Q: The target is alpha-tubulin N-acetyltransferase from Paraneoptera: MEFNFNINNFFKDEITKVGSRLIPDNFTGDRREVQDCLSKVSYVLTILGEKSARAQGLQKVITSGEKLRNSDHIVYILIDPKGGSKGYGTVLGMLKMGLKHLYVFDTGGNNHEITTKCVLDFYVHESKQRMGLGKKLFEYMLKEEKTEPVHLAIDKPSPKFLSFLNKHYGLQNIIPQMNNFVVFEGFFTGRSFGEDAEENSKLYSSRISNINSTYGNRYKRFVK

The starting minibinder is: NAWLVFKLEQFRILVKRLENSKGFSDKQAKFFVKELRLYKKQLVKEYRDDDDVSDDFTEALEKAIEEFEKAEKRLRRRGVDLD

Structure prediction before any mutation:
Amino acid sequence: MEFNFNINNFFKDEITKVGSRLIPDNFTGDRREVQDCLSKVSYVLTILGEKSARAQGLQKVITSGEKLRNSDHIVYILIDPKGGSKGYGTVLGMLKMGLKHLYVFDTGGNNHEITTKCVLDFYVHESKQRMGLGKKLFEYMLKEEKTEPVHLAIDKPSPKFLSFLNKHYGLQNIIPQMNNFVVFEGFFTGRSFGEDAEENSKLYSSRISNINSTYGNRYKRFVK
Amino acid sequence: NAWLVFKLEQFRILVKRLENSKGFSDKQAKFFVKELRLYKKQLVKEYRDDDDVSDDFTEALEKAIEEFEKAEKRLRRRGVDLD
């Protein structure tokens, strides 16, 4: 999508990380230039959030400049610096991340009180969704966050996003949750929330046998 | 509404886990039921807010709620305090 200003003045890299300040880390300028950056980045985020909500059929936006400013979340913004009819660049998509304090069920039915990285919003412009740009954006986030796809909780994922995660990362077996987040089998494996997470996994092993087999078969149908 | 369908399928799976809960302690069963009641409330609210819901979905939701109520009754007969 194009804007009536040069987005390259604010987004210096193909992918830019933006927090609650709304000012990219690599932006420099005087007070007036910083205020202009804040205003323009806020507007870009608001338009992206509206397009993301529309693409998902949501009544309320997940992402806006105001919402990000009032949060501890992070948005990764993907651009084409050479895009647009005026050479102002184009914005291609965004990926919003945040830490959430959640109760997360494991495969044995035990509930864990944890703080974990979550995918909160993910949007690539409709005309660009088949060009591998979603994977480029997501893998940039994985490197920056130092995490793996299986270790993320996904806030109310669309069918397209579930298909994306399955296609690119082999994630298909969902552990049912009683919140609006989706986590996959392997969520607790190879990571630490503290000693309690691993010990809880060991402590419930005597209760696993009667639940898992029937459960796994239903997951395969659902993700399809 | 794909999310609504997904939530119903998750609810059905969770109710089945509760039905197969012979390994749950009374404390675990009570907590599971408490959380599943909140999930059901949210699911019903989203169902009521959706103008374009099939009769098949409505029937499946009602069956799932009935199965949850049966599971609650079984736990009460076991002596679990759900109130």
């Amino acid at each position: 999508m194009e804007f009536n200003f040069n987005i390259n003045n604010f987004f210096k890299d193909e992918i830019t990380k933006v927090g609650s300040r709304l000012i990219p880390d690599n932006f420099t300028g005087d007070r007036r230039e910083v205020q202009d950056c804040l205003s323009k980045v806020s507007y870009v985020l608001t338009i992206l959030g509206e397009k993301s909500a529309r693409a998902q059929g949501l009544q309320k936006v997940i992402t806006s400049g105001e919402k990000l400013r009032n949060s501890d979340h992070i948005v990764y913004i993907l651009i084409d610096p050479k895009g647009g009819s005026k050479g102002y660049g184009t914005v291609l998509g965004m990926l919003k991340m945040g830490l959430k304090h959640l109760y997360v069920f494991d495969t044995g039915g035990n509930n864990h009180e944890i703080t974990t990285k979550c995918v909160l919003d993910f949007y690539v412009h409709e005309s660009k969704q088949r060009m591998g740009l979603g994977k480029k954006l997501f893998e940039y986030m994985l490197k920056e966050e130092k995490t793996e796809p299986v270790h993320l909780a996904i806030d109310k994922p669309s069918p397209k996003f579930l298909s994306f995660l399955n296609k690119h990362y082999g994630l298909q077996n969902i552990i049912p949750q009683m919140n609006n987040f989706v986590v996959f089998e392997g969520f607790f494996t190879g990571r630490s929330f503290g000693e309690d997470a691993e010990e809880n996994s060991k402590l419930y092993s005597s209760r696993i046998s009667n639940i898992n087999s029937t459960y796994g078969n239903r997951y395969k149908r659902f993700v399809k | 509404n794909a999310w609504l369908v997904f939530k119903l399928e998750q609810f059905r799976i969770l109710v089945k886990r509760l039905e197969n809960s012979k390994g749950f302690s009374d404390k675990q069963a009570k907590f599971f039921v408490k959380e599943l009641r909140l999930y059901k409330k949210q699911l019903v609210k989203e169902y009521r807010d959706d103008d374009d819901v099939s009769d098949d979905f409505t029937e499946a939701l009602e069956k799932a709620i009935e199965e949850f109520e049966k599971a609650e009754k079984r736990l009460r007969r076991r002596g679990v305090d759900l109130d």

A: All structures and outcomes here are computed predictions, untested by experiment.

Q: What does K7Q+Q42R do? Binder K7 grazes target N180, while binder Q42 has no lasting partner.

A: It is predicted to boost binding and becomes the working design. The binder shifts, Q7 still grazes N180, and R42 hydrogen-bonds to the target's M178 backbone. Arginine's reach may help, though neither substitution is tested alone.

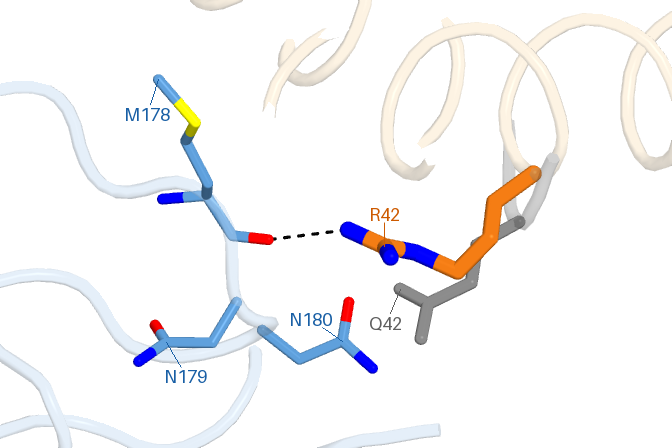
Q42R beside target M178, N179 and N180, with the old side chain gray, the new orange and target residues blue. Here and below, any dashes link polar atoms that lie close in one sampled model; the text follows the consensus of the predictions, so the two can differ.

Q: And F6W+F31M+F32M? F6 touches target I174 and V182, F31 meets N111, and F32 meets F105 and M178.

A: Predicted binding is greatly diminished, with no reliable placement. Tryptophan may be too bulky, or the methionines may replace flat rings poorly.

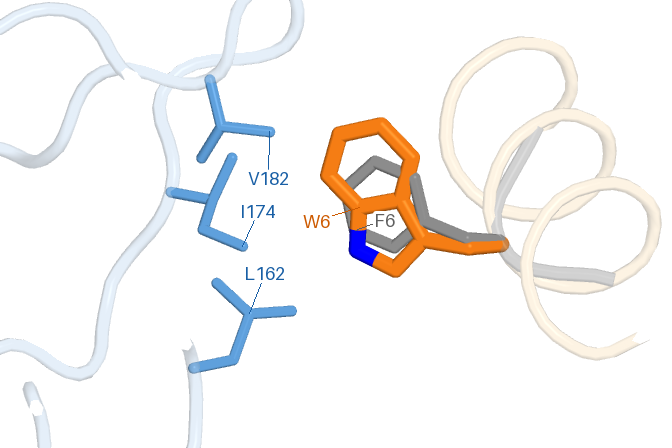
F6W near target L162, I174 and V182.

Q: What about L14I+F31Q+E35V? L14 touches target P176 and M178, F31 meets N111, and E35 meets M178.

A: This variant is predicted to bind far more weakly. It sits differently, with I14 against target I174 and P176, Q31 against G108 and V35 against P176. Moving off M178 may be costly.

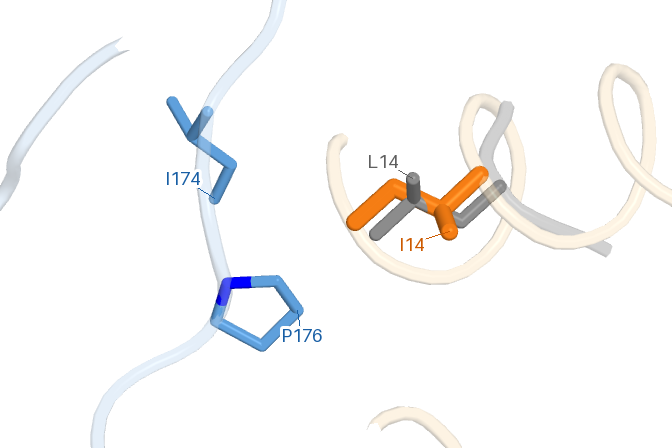
L14I with target I174 and P176.

Q: In A2I+Q28Y+R42A, the old residues touch target P159, hydrogen-bond to N110 and bond to M178's backbone, respectively. What happens?

A: Binding is predicted to diminish sharply. I2 keeps target P159, and binder Y28 and Q10 bond to the G109 and Q177 backbones, but A42 loses contact. The new hydrogen bonds apparently cannot replace the old.

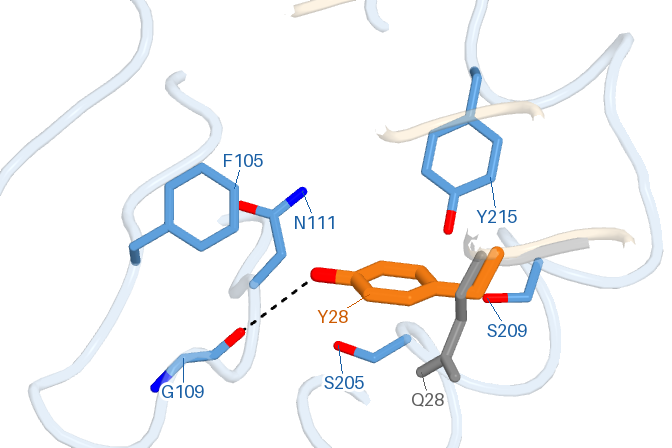
Q28Y near target F105, G109 and N111.

Q: How does Q10N+E35M fare? Q10 rests on target P176, and E35 on M178.

A: Predicted to bind more tightly, it becomes the working design. Both contacts persist, and N10 hydrogen-bonds to target Q177's backbone. A shift brings binder V5 and A60 against target F222, and F6 against Y219. The shorter amide may fit this loop better, while methionine plausibly suits nonpolar M178 better than charged glutamate does.

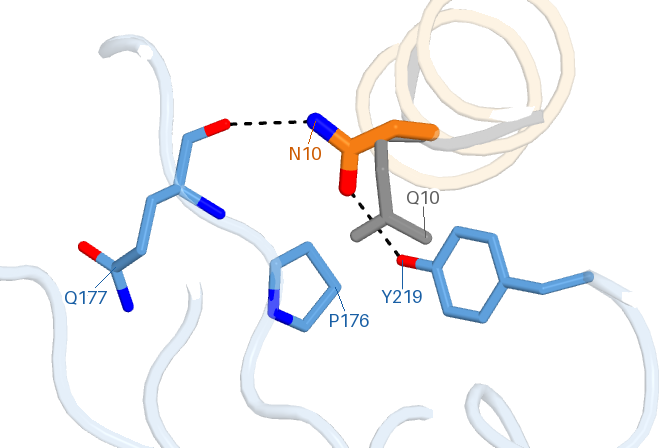
Q10N with target P176, Q177 and Y219.

Q: And Q7S+I13Y+L14H? Q7 grazes target N180, I13 touches P176 and Y215, and L14 touches P176 and M178.

A: Much weaker binding is predicted. In a different orientation, S7 grazes target M178, H14 touches P176 and bonds to Q177's backbone, and Y13 has no regular partner. Tyrosine may not fit where isoleucine does.

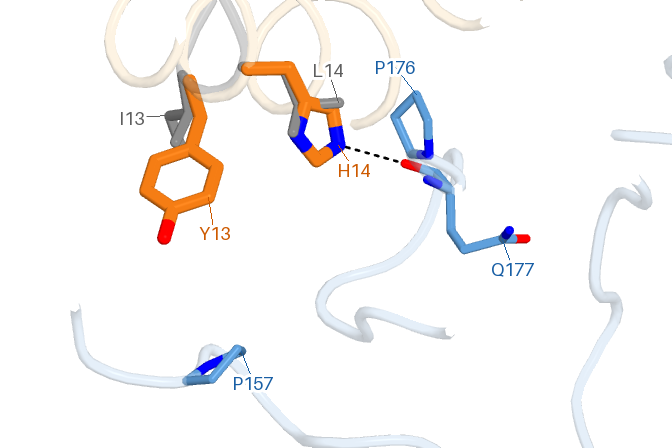
I13Y+L14H with target P157, P176 and Q177.

Q: What of V5D+G23S+Q28R? V5 touches target F222, loop residue G23 lacks a partner, and Q28 bonds to target N110.

A: Predicted binding is essentially unchanged, so the working design stays. R28 bonds to target N110 and G108's backbone, but binder positions 5, 9 and 60 lose F222, and A2 loses P159. Gains and losses may cancel.

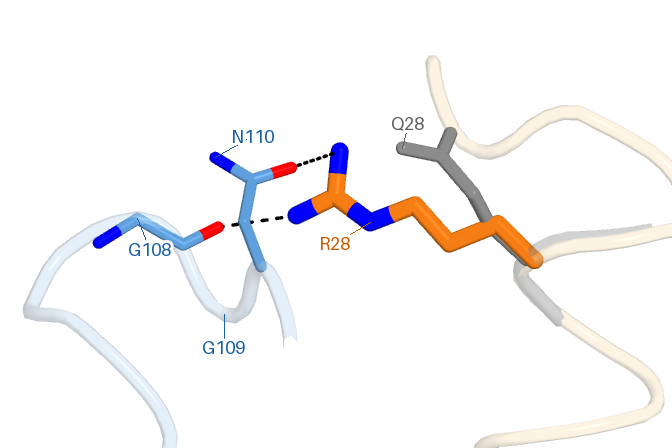
Q28R beside target G108, G109 and N110.

Q: What does F6L+L14H+F32V do? F6 touches target I174, V182 and Y219; L14 touches P176 and M178; F32 touches F105 and M178.

A: It is predicted to boost binding and is carried forward. H14 lies against target F105, P176 and M178 and bonds to P176's backbone, while L6 keeps only I174 and V32 grazes M178. Binder F31 and M35 gain target Y103 and Y39 gains N179, though binder A2, Q28 and A60 lose contacts. Histidine's ability to both pack and hydrogen-bond may help, but its earlier showing suggests that its neighbors matter.

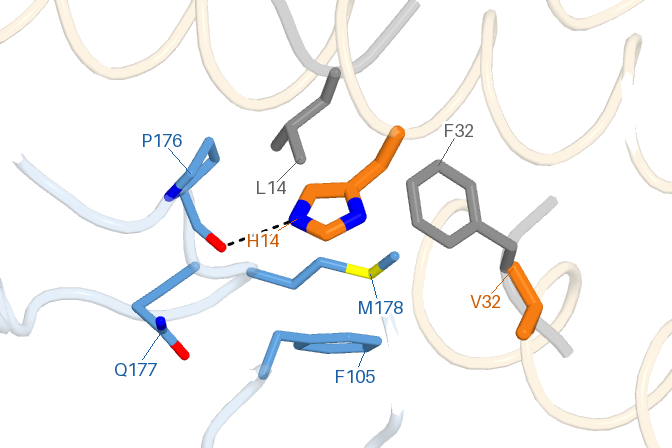
L14H+F32V with target F105, P176, Q177 and M178.

Q: And M35Y+L38Y? M35 touches target Y103, F105 and M178, while L38 has no consistent contact.

A: The pair is predicted to diminish binding greatly, leaving the binder's position uncertain. A rigid ring may not fit the space flexible methionine fills.

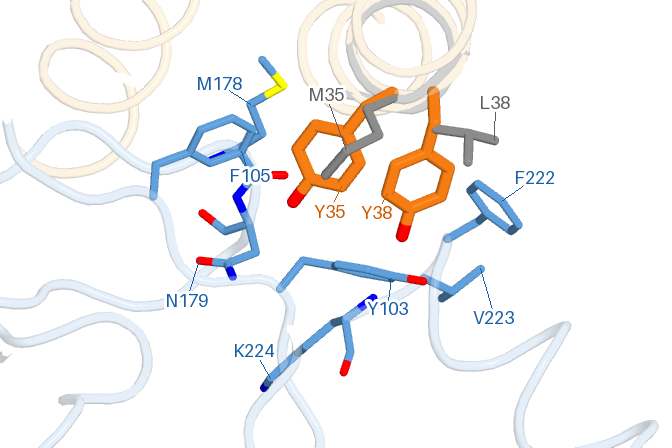
M35Y+L38Y near target Y103, F105 and M178.

Q: L6 rests on target I174, and L36 on M178. What about L6W+L36M?

A: Far weaker binding is predicted. The binder shifts but both partners remain, so these contacts don't explain it. Both variants containing W6 fare badly, hinting at a size limit.

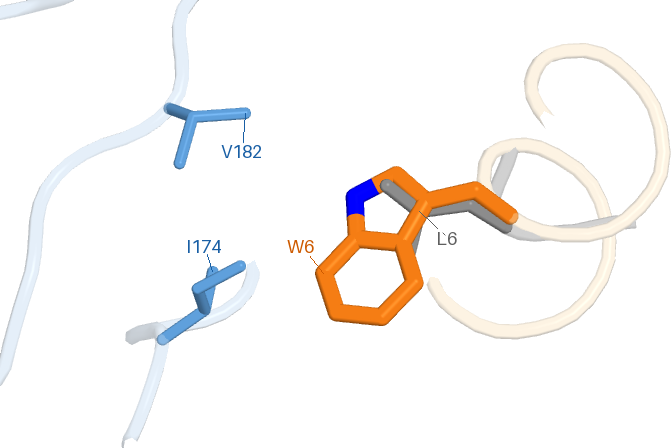
L6W beside target I174 and V182.

Q: And W3E+L36V? W3 lies against target K156, P157, N180 and V182, and L36 against M178.

A: This one is predicted to bind much more weakly, and no clear arrangement emerges. Glutamate probably cannot replace tryptophan's broad surface, though the shorter valine could contribute.

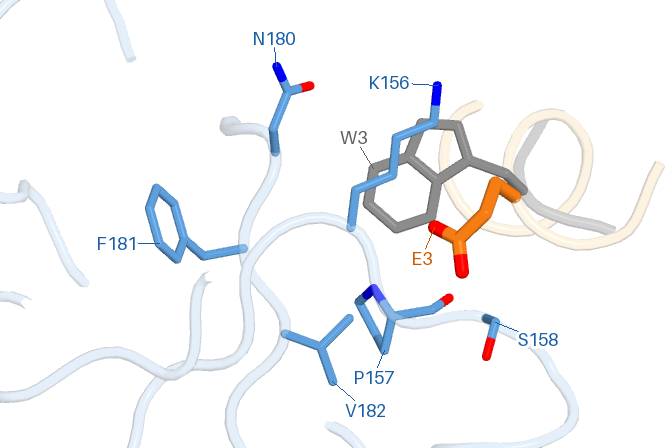
W3E among target K156, P157, N180 and V182.

Q: What about H14L+L38F+R42E? H14 has its three target partners and the P176 bond, L38 has none, and R42 now just brushes target M178, N179 and N180.

A: Predicted binding falls steeply, without a dependable complex. Leucine's side chain cannot hydrogen-bond, and reversing the charge at binder position 42 may also hurt.

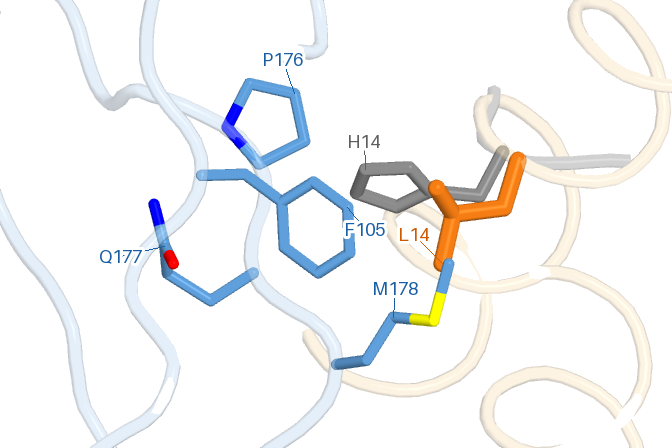
H14L with target F105, P176 and M178.

Q: How about W3T+I13L+R42D? W3 covers the patch around target K156, I13 touches P176, and R42 skims the M178 loop.

A: These are predicted to diminish binding severely, and the placement is unresolved. Losing the large ring is again a suspect, as is an acid facing backbone carbonyls.

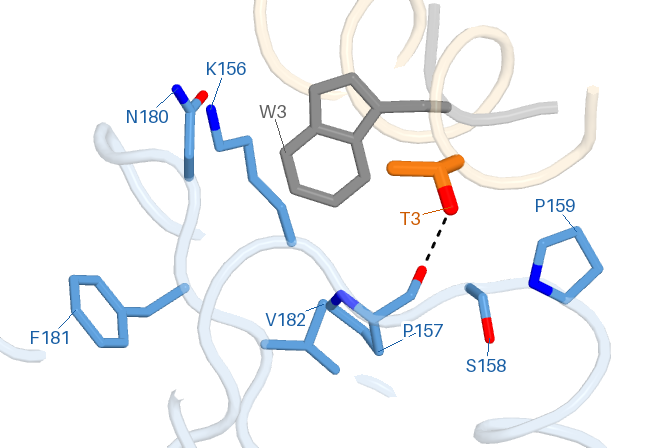
W3T near target K156, P157, N180 and V182.

Q: And H14F+L38M, replacing the histidine bonded to target P176 and an unengaged leucine?

A: It is predicted to bind more weakly. F14 touches target F105, P176, Q177 and M178 without the hydrogen bond, and M38 stays unengaged. Binder M35 loses target Y103, and Y39 loses N179. A ring alone seems to do only part of histidine's job.

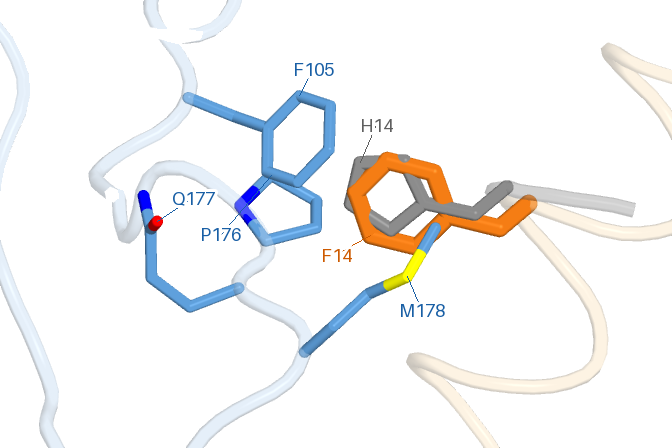
H14F with target F105, P176, Q177 and M178.

Q: H14P+K34W replaces that same histidine and a lysine with no regular target contact. The result?

A: Much weaker binding is predicted, with no trustworthy placement. Proline removes the bonding ring and probably distorts the binder's first helix.

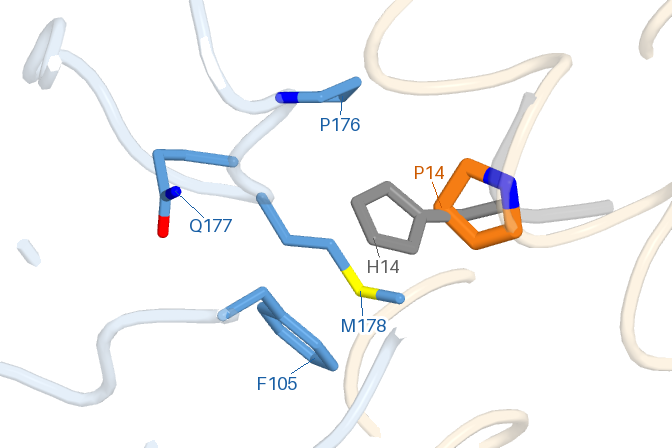
H14P beside target F105, P176 and M178.

Q: What of W3N+N10V+R17Y? W3 covers the target's K156 patch, N10 touches P176, and R17 touches G109 and bonds to T107's backbone.

A: Binding is predicted to diminish drastically, and the new contacts are uncertain. Three interface residues change together, so any could be responsible.

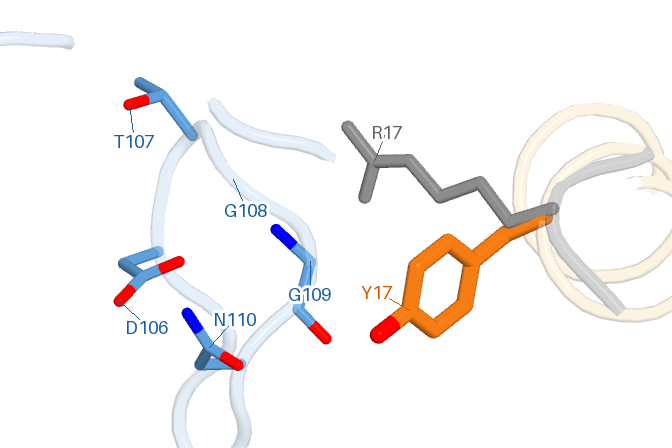
R17Y near target T107, G108 and G109.

Q: And I13A+F31L+R42M? I13 touches target P176, F31 touches Y103, and R42 brushes the M178 loop.

A: The variant is predicted to bind far more weakly and finds no convincing position. Smaller side chains may leave gaps, and methionine lacks arginine's hydrogen-bond donors.

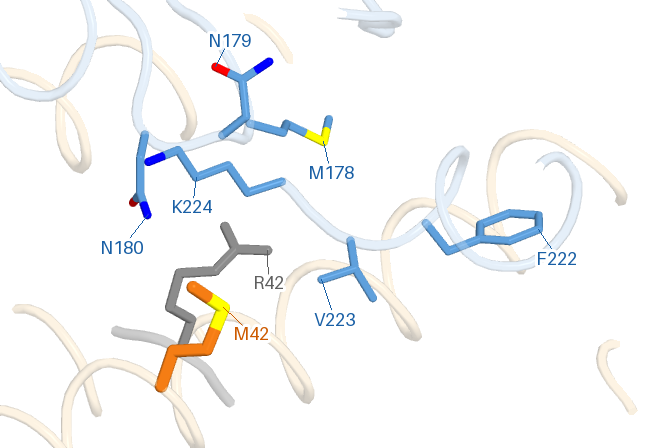
R42M near target M178, N179 and N180.

Q: What about Q28R+Y39L+Y47A? Y39 touches target M178 and N179, while Q28 and Y47 currently lack stable partners.

A: It is predicted to bind more tightly and becomes the working design. R28 bonds to target N110 and G109's backbone, and L39 keeps M178. With a shift, binder W3 loses target P157 and M35 loses Y103. The new bonds may help, but Q28R also appears in a variant with no net gain, so the credit is uncertain.

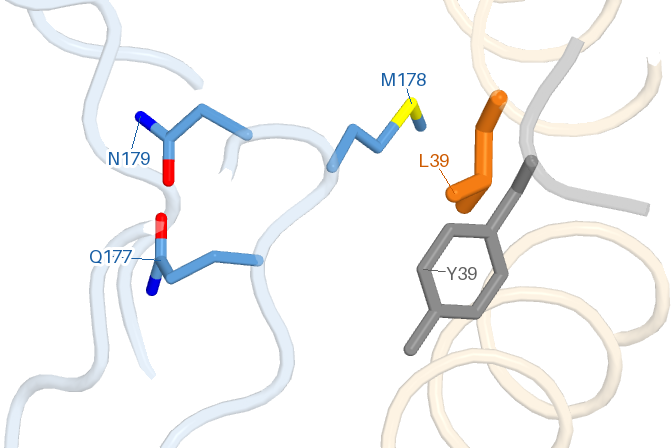
Y39L with target Q177, M178 and N179.

Q: Which design is best overall?

A: The one carrying F6L+K7Q+Q10N+L14H+Q28R+F32V+E35M+Y39L+Q42R+Y47A, which is predicted to bind far more tightly than the start, with a confidently modelled interface: NAWLVLQLENFRIHVKRLENSKGFSDKRAKFVVKMLRLLKKRLVKEARDDDDVSDDFTEALEKAIEEFEKAEKRLRRRGVDLD

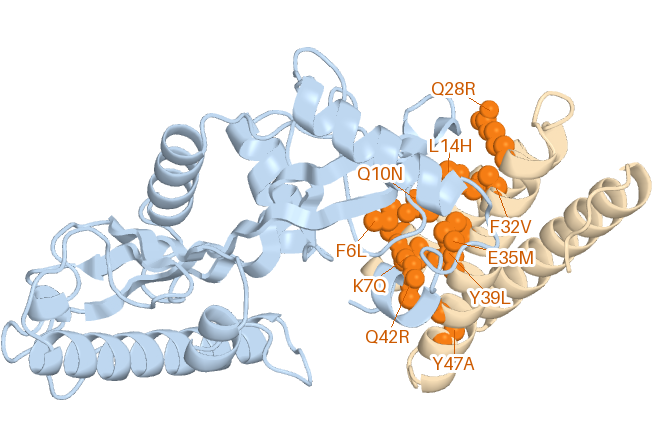
The final complex, with the target pale blue, the binder pale orange and substituted side chains as orange spheres.

Q: What does this target want from a binder?

A: The predictions favor nonpolar packing along the target's I174 to V182 loop. The binder's first helix sets a broad W3 against target K156, N180 and V182, a modest L6 against I174, and I13 against P176. Its second helix gathers M35, L36 and L39 around target M178, with aromatic F31 against Y103 and N111.

They also favor hydrogen bonds to the target's loop backbones: from compact N10 and H14 to Q177 and P176, and from long R17, R28 and R42 to T107, G109 and M178, respectively.

In the binder, they disfavor replacing W3 or H14, tryptophan at 6, tyrosine at 13 or 35, and losing arginine at 42. Each of these cautions rests on combined substitutions, so individual effects remain inferences.